A binder for this Ig-like domain-containing protein from Sordariales had to cover a chemically mixed surface. The site's strands carried arginines alongside aromatic and aliphatic side chains, while its loops were rich in proline, glycine and small polar residues. The problem was to accommodate charge, nonpolar surface and exposed backbone at once.

Target sequence: MKPTTALLPLFTLLTSASATPVSSRAITSADFSNFSVSCSGTTCSYSTNIVLSDSTAFRCTHSTTGATIPANSGFWSCTAANLFLRFNKLPNPTAAYRIVLTDARVPGSSMTVSHLSPVSEWPGDAAYTGPSSFTAS

The starting design was a 75-residue minibinder that met the site with two helices.

Starting sequence: NEEEEEAAERKEARRRFKKELEELEENFAVKEKEYAGQGEKLIASGKMTAASIEKELREFRDGIKLLRRLIKANQ

The predicted pose of the binder on its target:
């Protein structure tokens, strides 16, 4: 006889319903955390953790050669396939970097989300000094 | 209904991909012109290498190619 277990299954069912991420639908957002960009010597290093609105969690890293970051980072290496992260320095007058995640896991349900980061958060084009967590939408 | 929502999602995805494509093509054109005019000076001064310039230009092209492919896939 398991009277306490009956409450646990009900609570578990509520949790399970909210965590069924089999998706053929497009994402609406991506939460970035531990977002880091810095240059040392002739190497710039990039990293972040990402959680998509469908609860998919993964990590992306990248490196470039040079004392400063390029205007277009190129695609970062992510631990999940068909998720493409990059940033692109926007031409004047916007004075910002656009951090862009493109979800192409299901071709007919692909989407892109982005976060606009002002150039003041990128001193000397050699580091990122803004919030290490933000949402791209 | 679900079919209408999926069609609206594809339409929004295409709009966003087209906006990103326009931004990326404009930035690529600026960098391509910069490197065509000043690439040899940048290499000679040691600020860049021929390989790093070609890598950056290739990465622009790869981004443009991806976006064009995704626009088509979400017709």
């Amino acid at each position: 006889m398991k009277p306490t277990t009956a409450l646990l299954p009900l609570f578990t069912l509520l949790t399970s319903a909210s965590a069924t991420p089999v998706s053929s639908r497009a994402i609406t957002s991506a939460d970035f955390s531990n977002f880091s960009v810095s240059c040392s010597g002739t190497t710039c290093s990039y990293s972040t953790n990402i959680v998509l609105s469908d609860s998919t969690a993964f990590r992306c890293t990248h490196s470039t050669t040079g004392a400063t970051i390029p205007a277009n980072s190129g695609f970062w290496s992510c631990t999940a396939a068909n998720l493409f992260l990059r940033f692109n320095k926007l031409p004047n007058p916007t004075a910002a970097y656009r951090i862009v995640l493109t979800d192409a896991r299901v071709p007919g349900s692909s989407m892109t989300v982005s976060h606009l980061s002002p150039v003041s958060e990128w001193p000397g084009d050699a580091a990122y000094t803004g919030p290490s967590s933000f949402t791209a939408s | 209904n679900e079919e209408e929502e999926e069609a609206a999602e594809r339409k929004e995805a295409r709009r966003r991909f087209k906006k990103e494509l326009e931004e990326l093509e404009e930035n690529f054109a600026v960098k391509e012109k910069e490197y065509a005019g000043q690439g040899e000076k940048l290499i000679a001064s040691g600020k860049m290498t021929a390989a790093s310039i070609e890598k950056e230009l290739r990465e622009f092209r790869d981004g443009i190619k991806l976006l064009r492919r995704l626009i088509k896939a979400n017709q």

All structures and binding effects here were computed, and none should be taken as an experimental result. Each round made one or two swaps in the binder and compared the variant with the parent sequence, meaning the best design up to then.

## Round 1: R16G and L66I

In helix 1, R16 lay against target M111 and T112 and hydrogen-bonded to the T112 backbone; in helix 2, L66 rested on target F75 and F84. With both swapped, predicted affinity fell. The binder shifted, and I66 kept both phenylalanine contacts while G16 held none. Losing the arginine's grip was a plausible cause, though the paired swaps could not be separated.

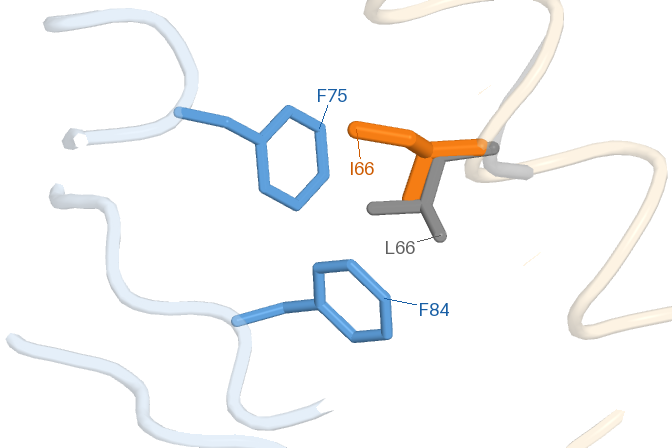
L66I (old side chain gray, new orange) with target F75 and F84 (blue), the old binder overlaid on the new pose. These views use one predicted model apiece and draw its polar contacts as dashes; the text follows the consensus of the predictions, so the two can differ.

## Round 2: A13L and E59K

A13 in helix 1 touched target M111, and E59 in helix 2 touched target G74. The modelled interface deteriorated sharply. No reliable pose emerged, so crowding by leucine and the charge reversal both remained possible causes.

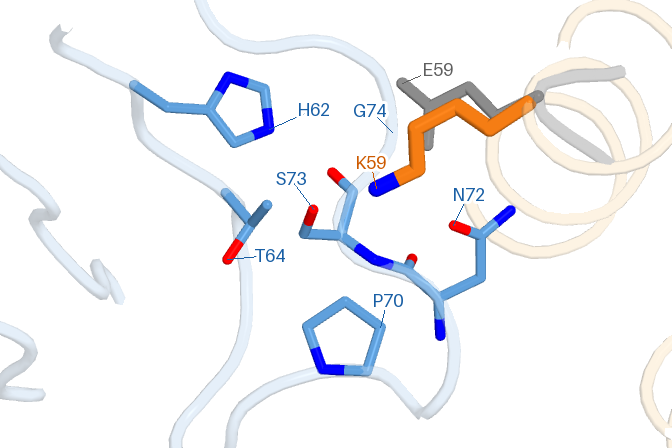
E59K overlaid on the parent pose, with target H62, T64, P70 and N72 to G74.

## Round 3: E26K and L66T

E26 in helix 1 only grazed target P91, whereas L66 sat on the target's two phenylalanines. These swaps were expected to reduce affinity. Neither new residue kept a steady contact, and threonine was probably too short and polar for the aromatic patch.

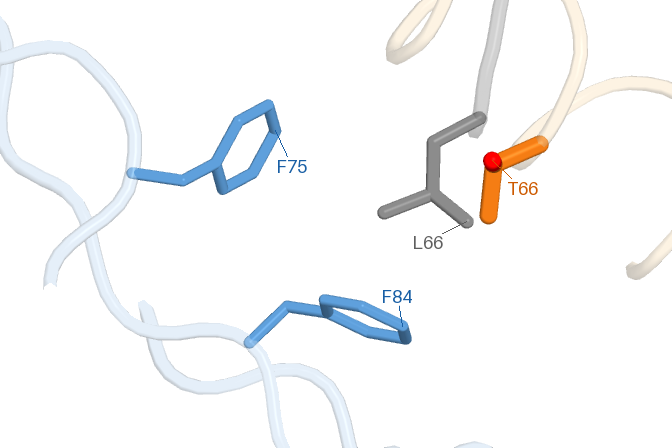
L66T with target F75 and F84.

## Round 4: E23R

E23 in helix 1 leaned on target L90 and formed a salt bridge with target R98. Reversing its charge was predicted to destabilize the complex severely. The binder adopted another pose, with R23 making no lasting contact. Attraction to the target arginine had likely become repulsion.

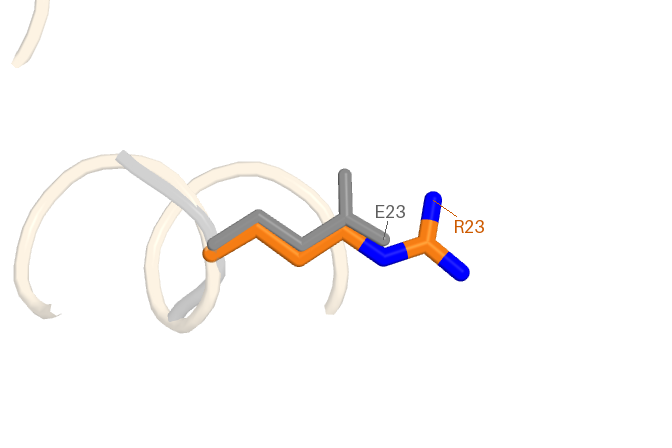
E23R, with the old binder overlaid on the new pose.

## Round 5: E5V and R16T

E5, early in helix 1, paired with target R25, while R16 held the target strand at M111 and T112. Predicted affinity fell steeply. The variant had no dependable pose, perhaps because a salt bridge and a strand contact were given up together.

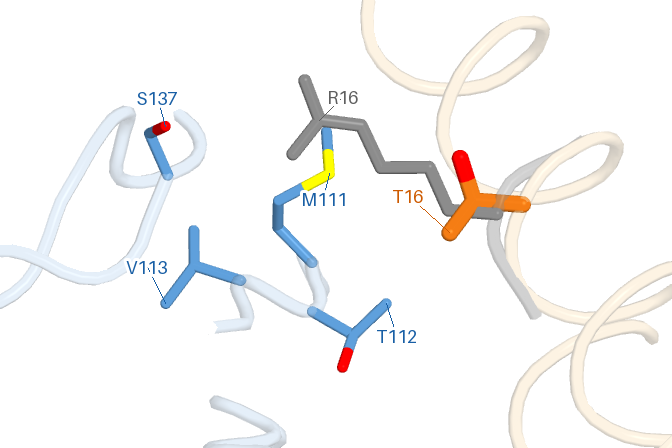
R16T overlaid on the parent pose, with target M111, T112, V113 and S137.

## Round 6: N27D and E59Q

N27 in helix 1 hydrogen-bonded to target N88 and the K89 backbone, and E59 met target G74. Exchanging amide and acid at both positions was computed to be highly unfavorable. Without a trustworthy pose, the cause stayed unclear, although both swaps altered charge while nearly preserving shape.

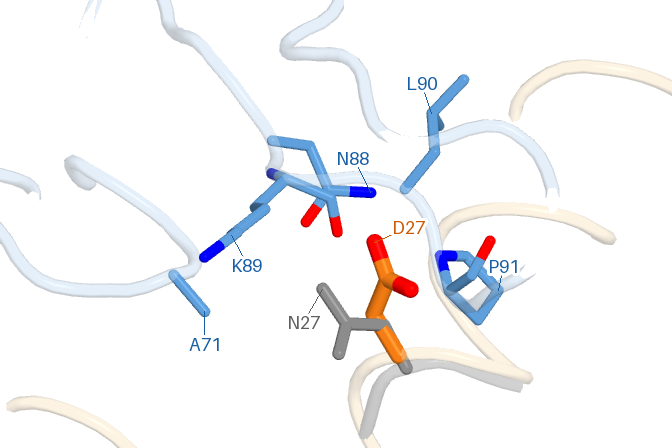
N27D overlaid on the parent pose, with target A71 and N88 to P91.

## Round 7: L67F and A73S

In helix 2, L67 brushed target R86 and A73 rested on target P107. The modelled interface deteriorated greatly. F67 reached target F84 and T102, and S73 hydrogen-bonded to the target G108 backbone, but the binder shifted and its E5 and E9 lost their salt bridges to target R25. The new contacts apparently did not repay those losses.

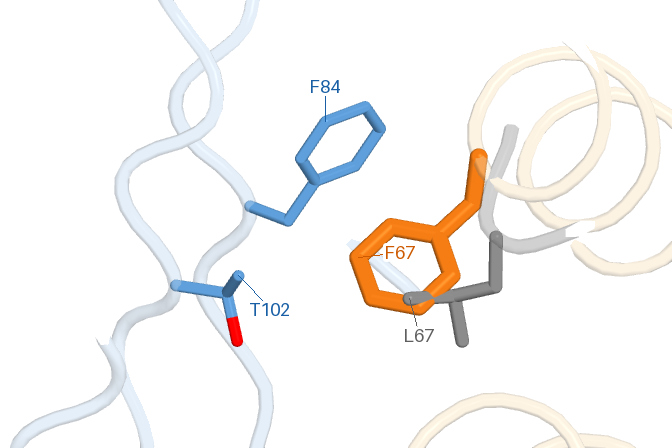
L67F with target F84 and T102, the old binder overlaid on the new pose.

## Round 8: E59R and L70W

E59 bordered target G74, and L70, farther along helix 2, nestled against target A104. A large reduction in affinity was expected. The binder could not be placed with confidence; either tryptophan's bulk or the positive charge at 59 might have been responsible.

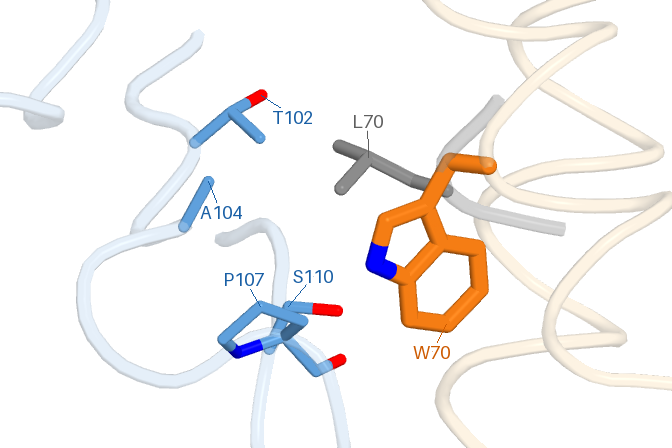
L70W overlaid on the parent pose, with target T102, A104, P107 and S110.

## Round 9: E20Q and E23W

E20 in helix 1 formed a salt bridge with target R86 and both touched and hydrogen-bonded to target T112; E23 engaged target L90 and R98. Replacing both was predicted to destabilize the complex greatly. In a different pose, Q20 skimmed target P93 and W23 lay on target A71 and K89. The two acids had probably positioned the helix over the arginines.

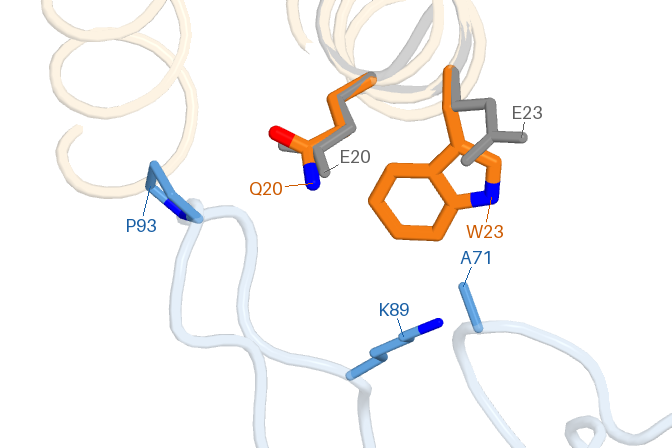
E20Q and E23W with target A71, K89 and P93, the old binder overlaid on the new pose.

## Round 10: E26L and L67W

Both old residues made only glancing contacts, E26 with target P91 and L67 with target R86. Predicted affinity dropped a long way, and no credible pose remained. As in round 7, a large ring at 67 may have been hard to accommodate, though neither round tested it alone.

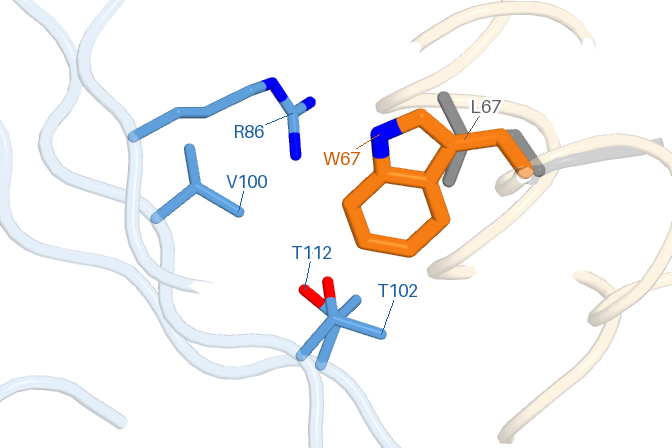
L67W overlaid on the parent pose, with target R86, V100, T102 and T112.

## Round 11: E26I

This swap replaced only E26, at the fringe of target P91. Predicted affinity was essentially unchanged, and the parent sequence was kept. I26 found no steady partner. The acid thus seemed dispensable, pointing suspicion toward the companion swaps in rounds 3 and 10.

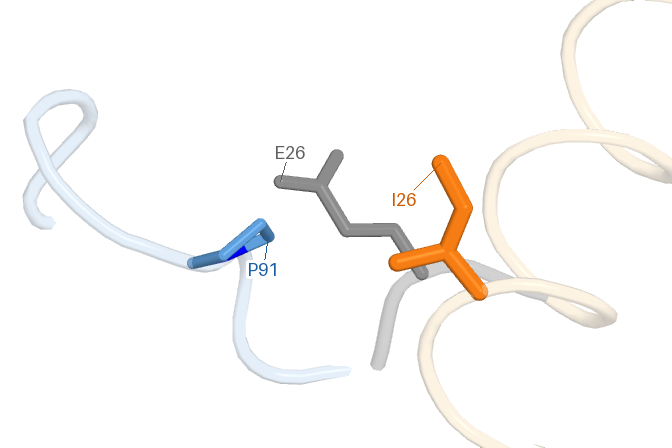
E26I with target P91.

## Round 12: F60Y

F60 in helix 2 lay against target N72. With tyrosine there, the modelled interface improved, and the variant became the parent sequence. Y60 kept the same contact. Its hydroxyl may have suited this polar loop, but no new hydrogen bond appeared to explain the gain.

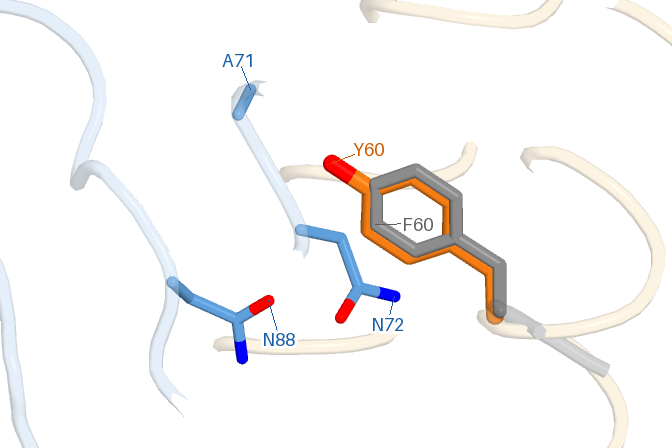
F60Y with target A71, N72 and N88.

## Round 13: K19G and E56I

K19 in helix 1 sat near the like-charged target R98, and E56 in helix 2 just reached target P70. The pair was computed to be strongly unfavorable, leaving no reliable pose. Any relief of repulsion may have been outweighed by glycine loosening the helix or by the loss of the acid.

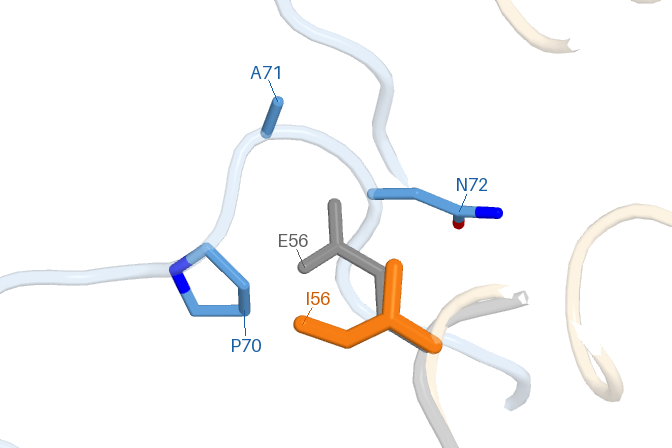
E56I overlaid on the parent pose, with target P70, A71 and N72.

## Round 14: E9R and F17L

In helix 1, E9 formed a salt bridge with target R25 and hydrogen-bonded to the target A26 backbone, while F17 covered target S110, M111 and T112. The swaps were predicted to destabilize the complex. R9 merely grazed target M111, and L17 retained only target T112. Both the broken ion pair and the smaller nonpolar surface probably contributed.

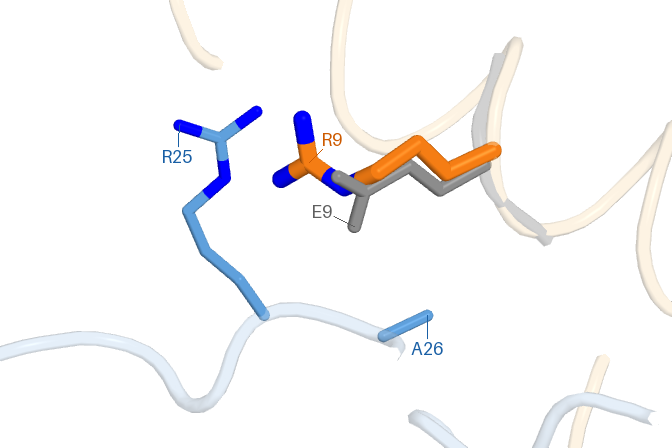
E9R with target R25 and A26.

## Round 15: R16H

R16, with its packing on target M111 and T112 and its backbone hydrogen bond, was now swapped alone. Histidine was expected to reduce affinity drastically, and no convincing pose was found. Arginine's long, flexible side chain likely fitted this strand in a way that glycine, threonine and histidine could not.

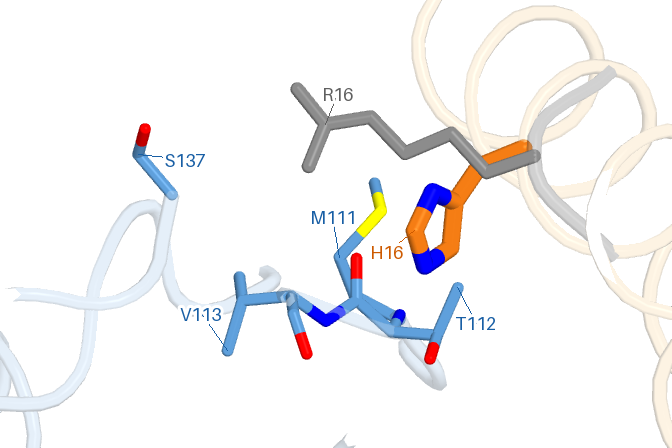
R16H overlaid on the parent pose, with target M111, T112, V113 and S137.

## Round 16: K31Q and L66M

K31 in helix 1 lightly touched target A71, and L66 rested on target F75 and F84. Predicted affinity fell heavily. The binder settled into another pose, with Q31 hydrogen-bonding to target N72 and M66 barely reaching target P93. Leucine's shape may have mattered beyond its hydrophobicity, though it was never swapped alone.

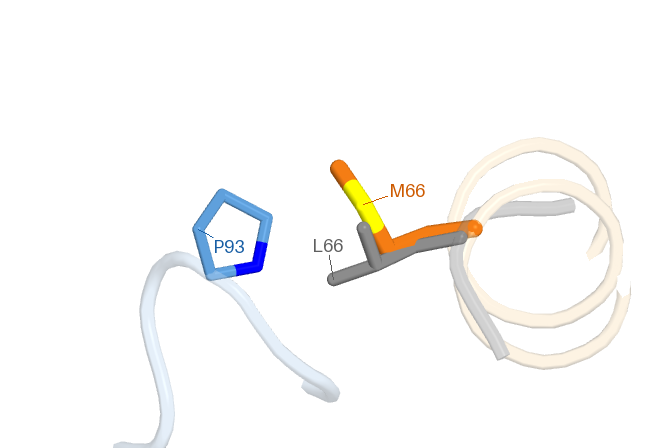
L66M with target P93, the old binder overlaid on the new pose.

## Round 17: N27G and E32R

In the current parent sequence, N27 lay against target P91, while E32 in helix 1 had no steady partner. These swaps were expected to enhance affinity and were carried forward. G27 only brushed target P91, and R32 made no lasting contact. Elsewhere, binder E23 gained packing on target R98 and binder L24 on target N88, while binder N74 lost its hydrogen bonds to the target. Removing the side chain at 27 may have let helix 1 settle closer, but neither swap could be credited alone.

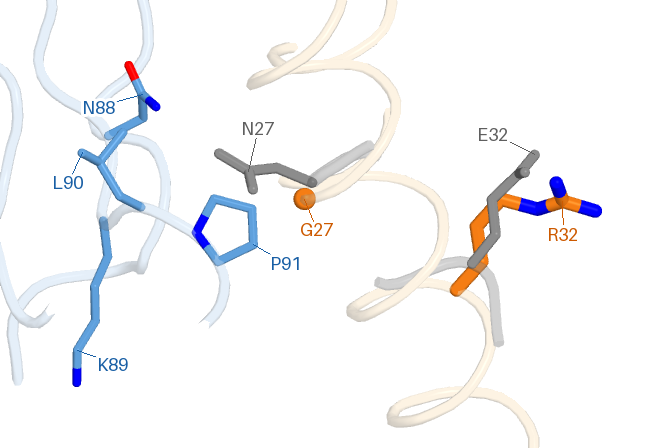
N27G and E32R with target N88, K89, L90 and P91.

## The resulting design

The best design combined F60Y, N27G and E32R. Its interface was modelled with confidence, and its predicted affinity was far above that of the start.

Final sequence: NEEEEEAAERKEARRRFKKELEELEEGFAVKRKEYAGQGEKLIASGKMTAASIEKELREYRDGIKLLRRLIKANQ

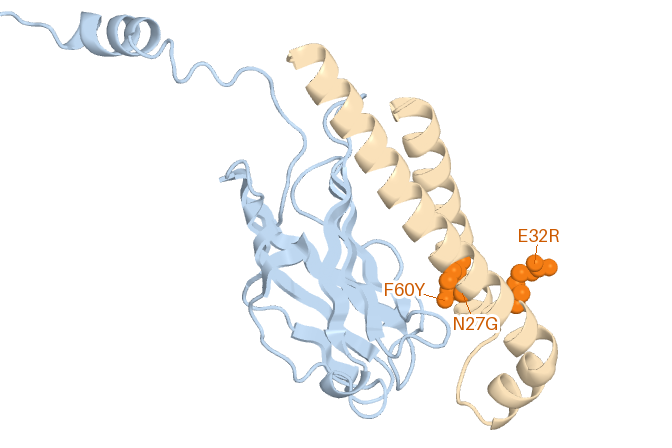
The final complex, with the target pale blue, the binder pale orange and the changed side chains as orange spheres.

The predictions favored acids along helix 1 facing the target's arginines: binder E5 and E9 at R25, E20 at R86 and E23 at R98. Binder R16 and F17 supplied a long side chain and an aromatic ring against target M111 and T112. On helix 2, the models favored leucine at 66 for target F75 and F84, leucine at 70 for target A104, and tyrosine at 60 for target N72. Position 26 tolerated isoleucine, and glycine at 27 was favorable in combination with R32.

The clearest things to avoid, tested singly, were arginine at 23 and histidine at 16. Paired swaps argued more tentatively against removing the other arginine-facing acids, replacing E59, or adding bulk at 13, 67 and 70.